Swapping residues in a minibinder for Rhododendron vialii S-protein homolog 29-like

Target sequence: MARFLPLAIVALHFVSLQTFCDDQQQQWFHLYAERAVYIINNVPNPPLKFRCQSKGYDLLNRTITKGQVFSWTFRPGLFLLTRYSCHFYCCLQDKSIDVYSKQIDQSCKDDNGKFNCYYRVQPDGLYFSNDNLNYKLINDWGPPKKTASTTGHND

Starting binder, 63 residues: MKDEEAIRTIRALLEDPNITAMQAAIAISRILSGNFDPDDVPDEVLAAAYETVGELAEREAAQ

Here is the predicted structure of the unmutated complex.
Amino acid sequence: MARFLPLAIVALHFVSLQTFCDDQQQQWFHLYAERAVYIINNVPNPPLKFRCQSKGYDLLNRTITKGQVFSWTFRPGLFLLTRYSCHFYCCLQDKSIDVYSKQIDQSCKDDNGKFNCYYRVQPDGLYFSNDNLNYKLINDWGPPKKTASTTGHND
Amino acid sequence: MKDEEAIRTIRALLEDPNITAMQAAIAISRILSGNFDPDDVPDEVLAAAYETVGELAEREAAQ
């Protein structure tokens, strides 16, 4: 009876150590709760075209009509190196804009501790919200500022 | 900053007897974001980062 007790203690101890290490790793990955990004089109015509991607993960070309939403979820890496950018073709412009990064992460946090990054595409710009209620302008599309006009005609 | 300097800075966290694995992850996140493009961190630097956190986690489990 005593000879088997040391083996049982060692086996239980080994299982407990493995379980604890696995739980610690899961807690760290769960420290960063799931994030969601939403791309909401409020431009009526033409349909919004865009492509979102991160390192090694391409969400491909998308086309959505007014009122449609494209979204995805992810868990950020342990060191917050996860970055998504989207290239938008809107409003006679095209721009690449970061929609998630370490710098953006805390802005996506709502009053309930959930991380949702809402982006509305509108004719006058790209709007951001953490609650889908209160939106702020973060990019105004701007005209091409580098005009090559040398005609000198004044309008 | 050279990769070797980043690795030394990251591994030096093991010398702090009171740092937790979570605190180390936060410190490493700052080291990486201050020195590298997030899409272009060298594999050996990332390896050092994960190893350091893992070793600290094992240290905590042994206490």

All structures and binding outcomes here are computed predictions, not measurements.

Round 1. The parent, meaning the best design so far, is the starting binder. Its Ser33, in helix 2, rests against target Lys102, and its Leu46, in helix 3, grazes target Leu81. What does Ser33Lys/Leu46Met do?

Result: Predicted affinity decreases sharply, and no reliable complex emerges. A lysine facing Lys102 may be repelled, though the two swaps cannot be judged separately.

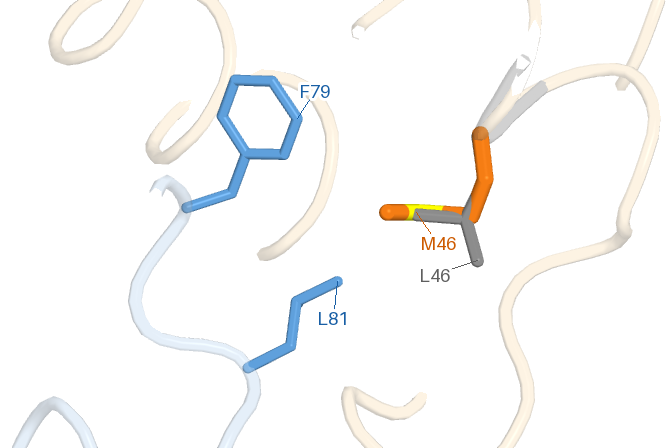
Leu46Met on the parent's pose near target Phe79 and Leu81, with the old side chain gray, the new one orange and target residues blue. Throughout, dashed lines are the polar contacts of just the one model drawn; the description keeps to bonds found in a majority of the models.

Round 2. What happens with Ser33Arg alone, replacing the same small neighbor of target Lys102?

Result: The variant underperforms badly in silico, with no dependable placement on the target. This swap suffices for the loss, probably because a long, positive side chain crowds and repels Lys102.

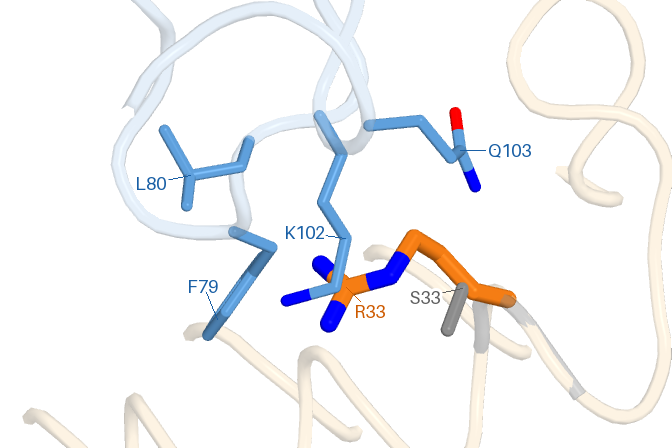
Ser33Arg on the parent's pose, with target Phe79, Leu80 and Lys102.

Round 3. Binder Val53, in helix 3, sits against target Trp28, Leu78 and Phe79. How does Val53Asp fare?

Result: The modelled interface deteriorates severely, leaving the binder's position uncertain. These nonpolar neighbors likely cannot compensate a carboxylate for the water it would lose on burial.

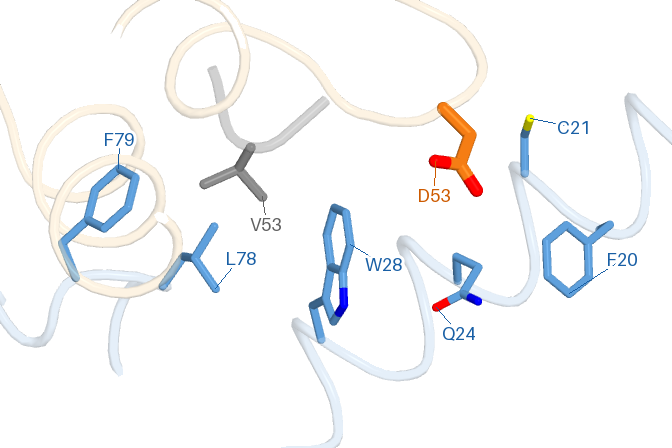
Val53Asp on the parent's pose, with target Trp28, Leu78 and Phe79.

Round 4. In binder helix 3, Ala49 touches target Phe79 and Ala61 touches target Phe20. What follows from Ala49Val/Ala61Gly?

Result: Predicted affinity falls steeply, and no binding mode is credible. Valine may disturb a close fit at Phe79, while glycine gives up a methyl group and tends to loosen helices. Either could be responsible.

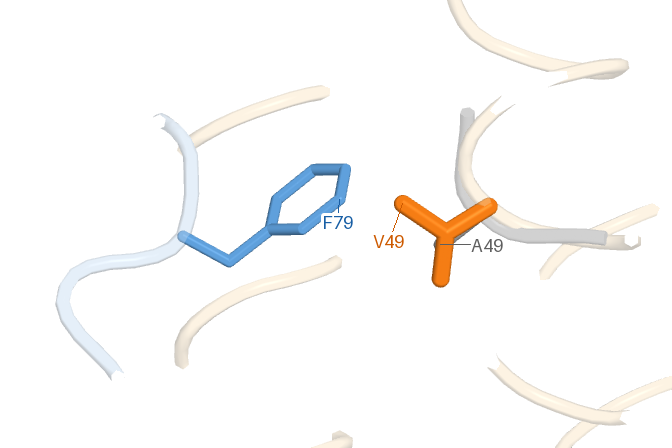
Ala49Val on the parent's pose, beside target Phe79.

Round 5. Binder Leu32, in helix 2, lies against target Phe79 and Leu81, and Ser33 meets target Lys102. What is the effect of Leu32Ile/Ser33Ala?

Result: The pair does far worse in silico and yields no trustworthy complex. Isoleucine branches closer to the backbone than leucine and may fit differently, but the loss of serine's hydroxyl could also matter.

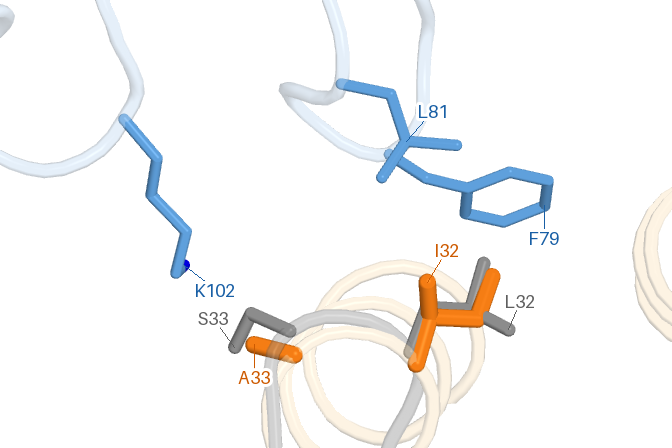
Leu32Ile/Ser33Ala on the parent's pose, with target Phe79, Leu81 and Lys102.

Round 6. Val41, in a binder loop, contacts target Leu81. What does the extra carbon of Val41Ile do?

Result: Predicted affinity decreases. Ile41 still reaches Leu81, but binder Val53 loses touch with target Leu78, suggesting that the added bulk shifts how the binder sits.

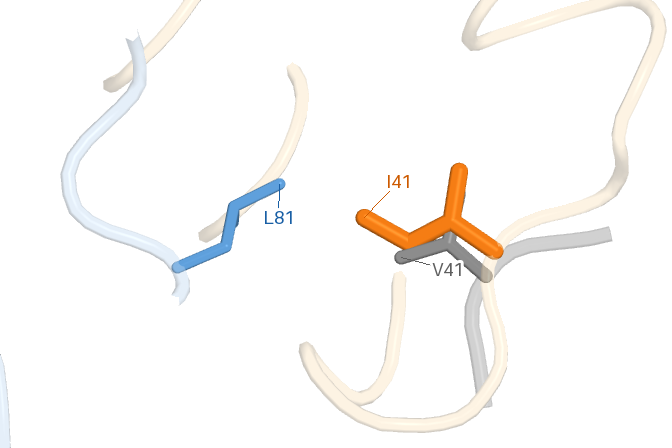
Val41Ile beside target Leu81.

Round 7. Binder Tyr50, in helix 3, leans on target Leu78 and Phe79. How does Tyr50Met compare?

Result: It underperforms by a wide margin in silico, without a well-defined docking position. Flexible methionine probably cannot replace the broad surface of tyrosine's ring and hydroxyl.

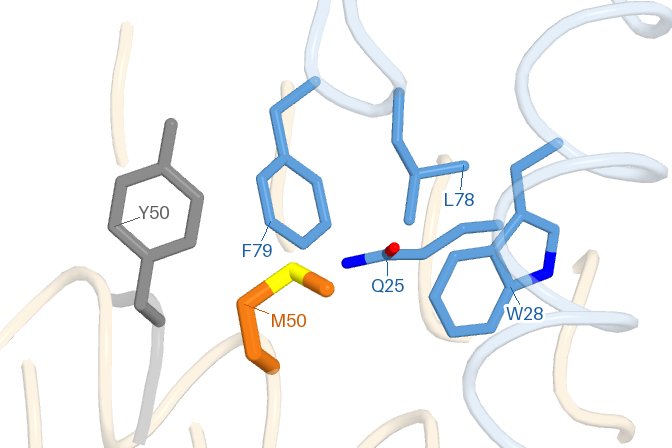
Tyr50Met, with target Trp28, Leu78 and Phe79.

Round 8. Binder Ala25, in helix 2, touches target Leu78, while Val53 meets target Trp28, Leu78 and Phe79. What comes of Ala25Pro/Val53Phe?

Result: The modelled interface improves, and this variant becomes the parent. Pro25 keeps Leu78 and adds target Leu31. Phe53 keeps valine's partners, although binder Ser29 loses its hydrogen bond to target Lys102. Both new rings plausibly cover more of the hydrophobic patch, which would also explain why aspartate was a poor match at 53. Neither swap can take sole credit.

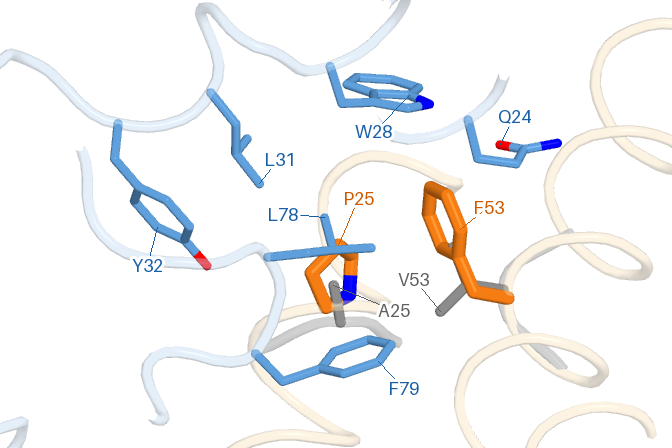
Ala25Pro/Val53Phe, with the old binder laid onto the new pose, near target Trp28, Leu31, Leu78 and Phe79.

Round 9. Met22, in a binder loop, rests on target Leu31. Where does Met22Glu lead?

Result: Predicted affinity is essentially unchanged, so the parent stays. Glu22 finds no lasting partner, and binder Pro38 loses contact with target Arg83. The methionine contact seems dispensable, perhaps because Pro25 also covers Leu31.

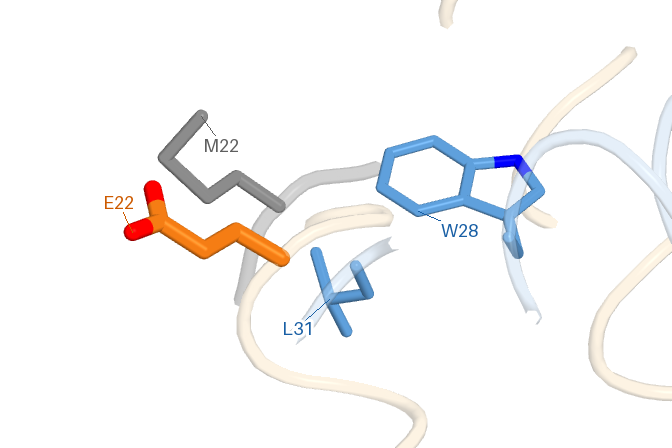
Met22Glu near target Trp28 and Leu31.

Round 10. Binder loop residue Asp39 forms a salt bridge with target Arg83 and a backbone hydrogen bond to target Lys55. Glu51, in helix 3, has no stable target contact. What does Asp39Gln/Glu51Met do?

Result: Predicted affinity decreases greatly. Gln39 merely rests against Lys55, with both polar links gone, and binder Pro38 parts from Arg83. Met51 gains no partner. Losing the negative charge at 39 is the likeliest cause, though it is not tested alone.

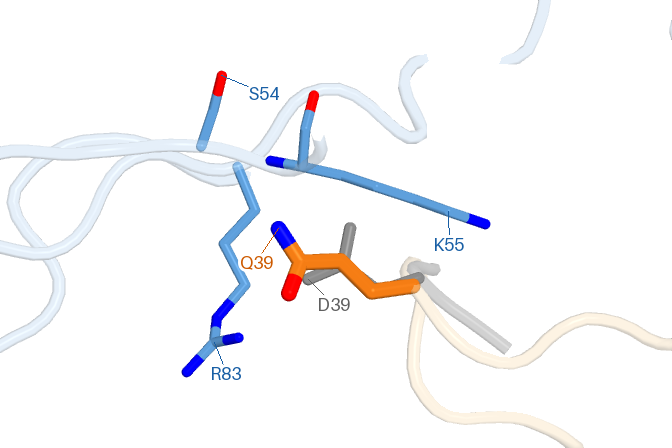
Asp39Gln near target Lys55 and Arg83.

Round 11. Binder Ala49 touches target Phe79, whereas Gly54, also in helix 3, makes no consistent target contact. How does Ala49Gly/Gly54Phe perform?

Result: The modelled interface deteriorates drastically, and the binder cannot be placed with confidence. Glycine removes the methyl that meets Phe79, and a bulky ring at 54 may lack room.

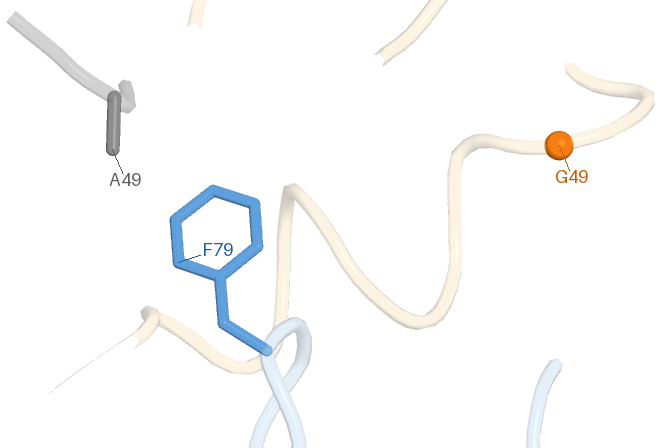
Ala49Gly on the parent's pose, beside target Phe79.

Round 12. Binder Arg30, in helix 2, only brushes target Lys102. What happens when Arg30Asp reverses its charge?

Result: The variant outperforms the parent in silico and replaces it. Asp30 forms a salt bridge with Lys102, and binder Ser29 regains its hydrogen bond to that lysine. Attraction apparently replaces repulsion, which fits the behavior of Ser33Arg nearby.

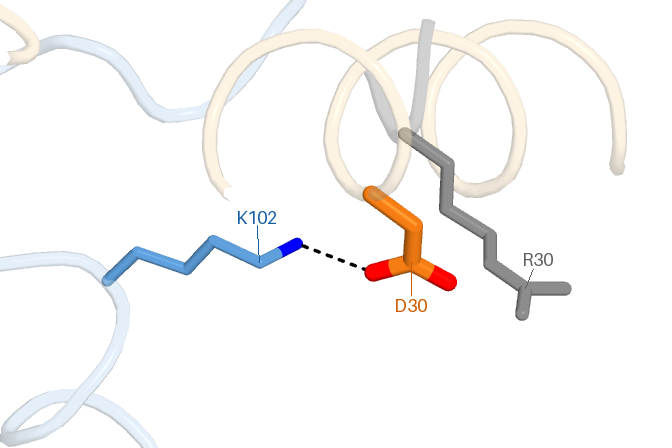
Arg30Asp beside target Lys102.

Round 13. Binder Leu32 contacts target Phe79 and Leu81, and Ala57, in helix 3, now just skims target Trp28. What is the effect of Leu32Lys/Ala57Glu?

Result: A large decrease in predicted affinity follows, with no convincing complex. Lysine brings charge into a hydrophobic contact, a plausible cause, though glutamate near Trp28 may contribute.

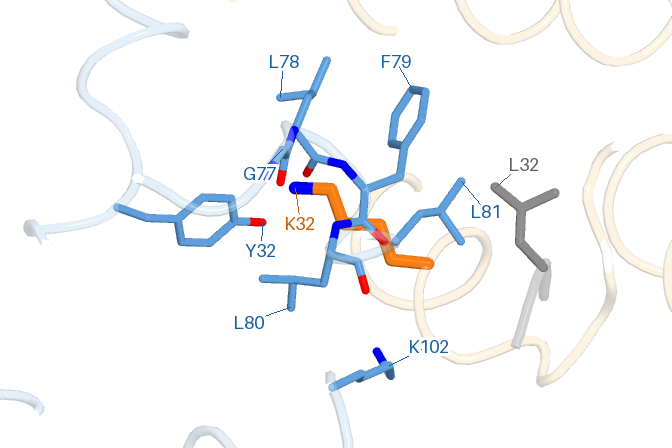
Leu32Lys on the parent's pose, with target Phe79, Leu81 and Lys102.

Round 14. Binder Ala49 sits against target Phe79, and Glu51 has no regular target partner. What does Ala49Gly/Glu51Arg produce?

Result: It falls far short in silico, and its docking is unresolved. Both variants containing Gly49 fare similarly, which points toward the missing methyl or a weakened helix. Yet both Glu51 variants also lose heavily, so that position is not cleared.

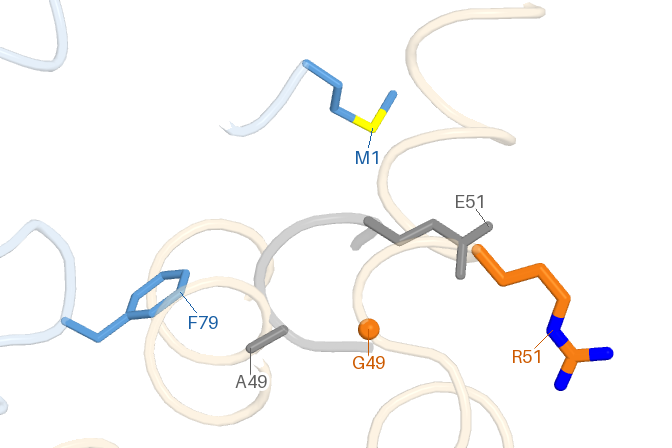
Ala49Gly/Glu51Arg on the parent's pose, with target Met1 and Phe79.

Round 15. Binder Leu32 and Ala49 both touch target Phe79, and Leu32 also reaches target Leu81. What if Leu32Gly/Ala49Leu shrinks one and enlarges the other?

Result: Predicted affinity plunges, and no arrangement of the two proteins is reliable. Extra bulk at 49 apparently cannot make up for the side chain removed at 32, and may itself be disruptive.

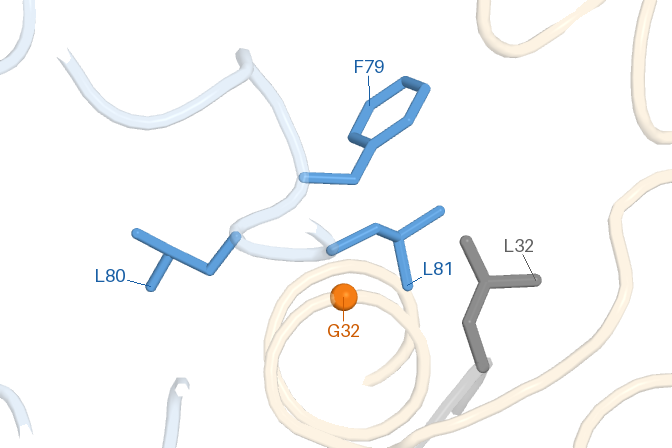
Leu32Gly on the parent's pose, with target Phe79, Leu80 and Leu81.

Round 16. Binder Ala49 meets target Phe79, and Tyr50 meets target Leu78 and Phe79. How does Ala49Leu/Tyr50Phe fare?

Result: The modelled interface deteriorates substantially. Both new residues touch Phe79, but Phe50 misses Leu78. Binder Ser29 and Leu32 no longer pack against Phe79, and Ser33 leaves target Lys102, despite new packing of Ser29 against Lys102 and binder Met22 against target Trp28. Leucine may wedge Phe79 away from helix 2, though the missing tyrosine hydroxyl could share the blame.

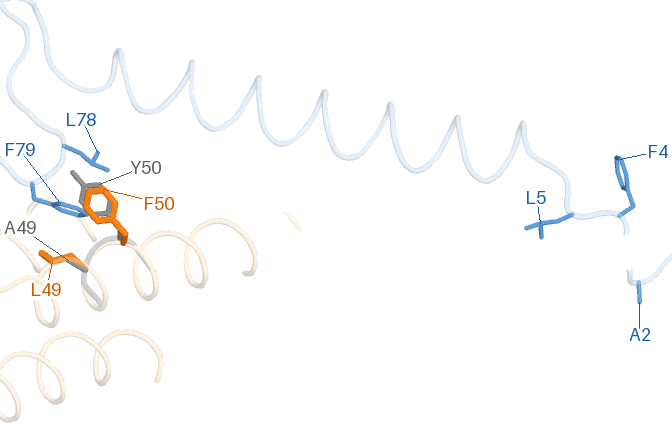
Ala49Leu/Tyr50Phe, with target Leu78 and Phe79.

The best design is the parent from round 12, carrying Ala25Pro/Arg30Asp/Val53Phe. It far outperforms the starting binder in silico, and its interface is confidently predicted.

Final sequence: MKDEEAIRTIRALLEDPNITAMQAPIAISDILSGNFDPDDVPDEVLAAAYETFGELAEREAAQ

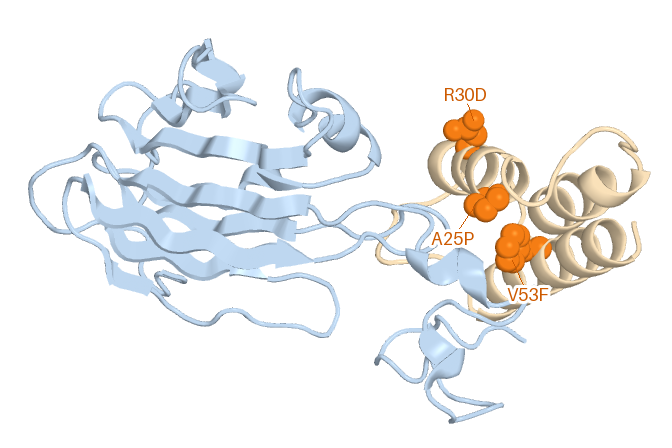
The final complex, with the target pale blue, the binder pale orange and side chains that differ from the start as orange spheres.

The predictions favor a close hydrophobic fit around target Leu78, Phe79 and Leu81, extending to Trp28 and Leu31. On the binder, that means leucine at 32, valine at 41, a small alanine at 49 and tyrosine at 50, together with proline at 25 and phenylalanine at 53 as a pair. Binder Ile28 and Ser29 also meet Phe79, the serine hydrogen bonding to its backbone, though neither was varied. The preferences at 32 and 49 rest on combined swaps, while Met22 appears replaceable.

The target's positive residues call for acidic or small polar partners: binder Asp30, Ser29 and Ser33 at Lys102, and Asp39 at Arg83 and Lys55. The predictions argue against positive charge facing Lys102, charge within the hydrophobic patch, extra bulk at 41, and either enlarging or removing the methyl at 49.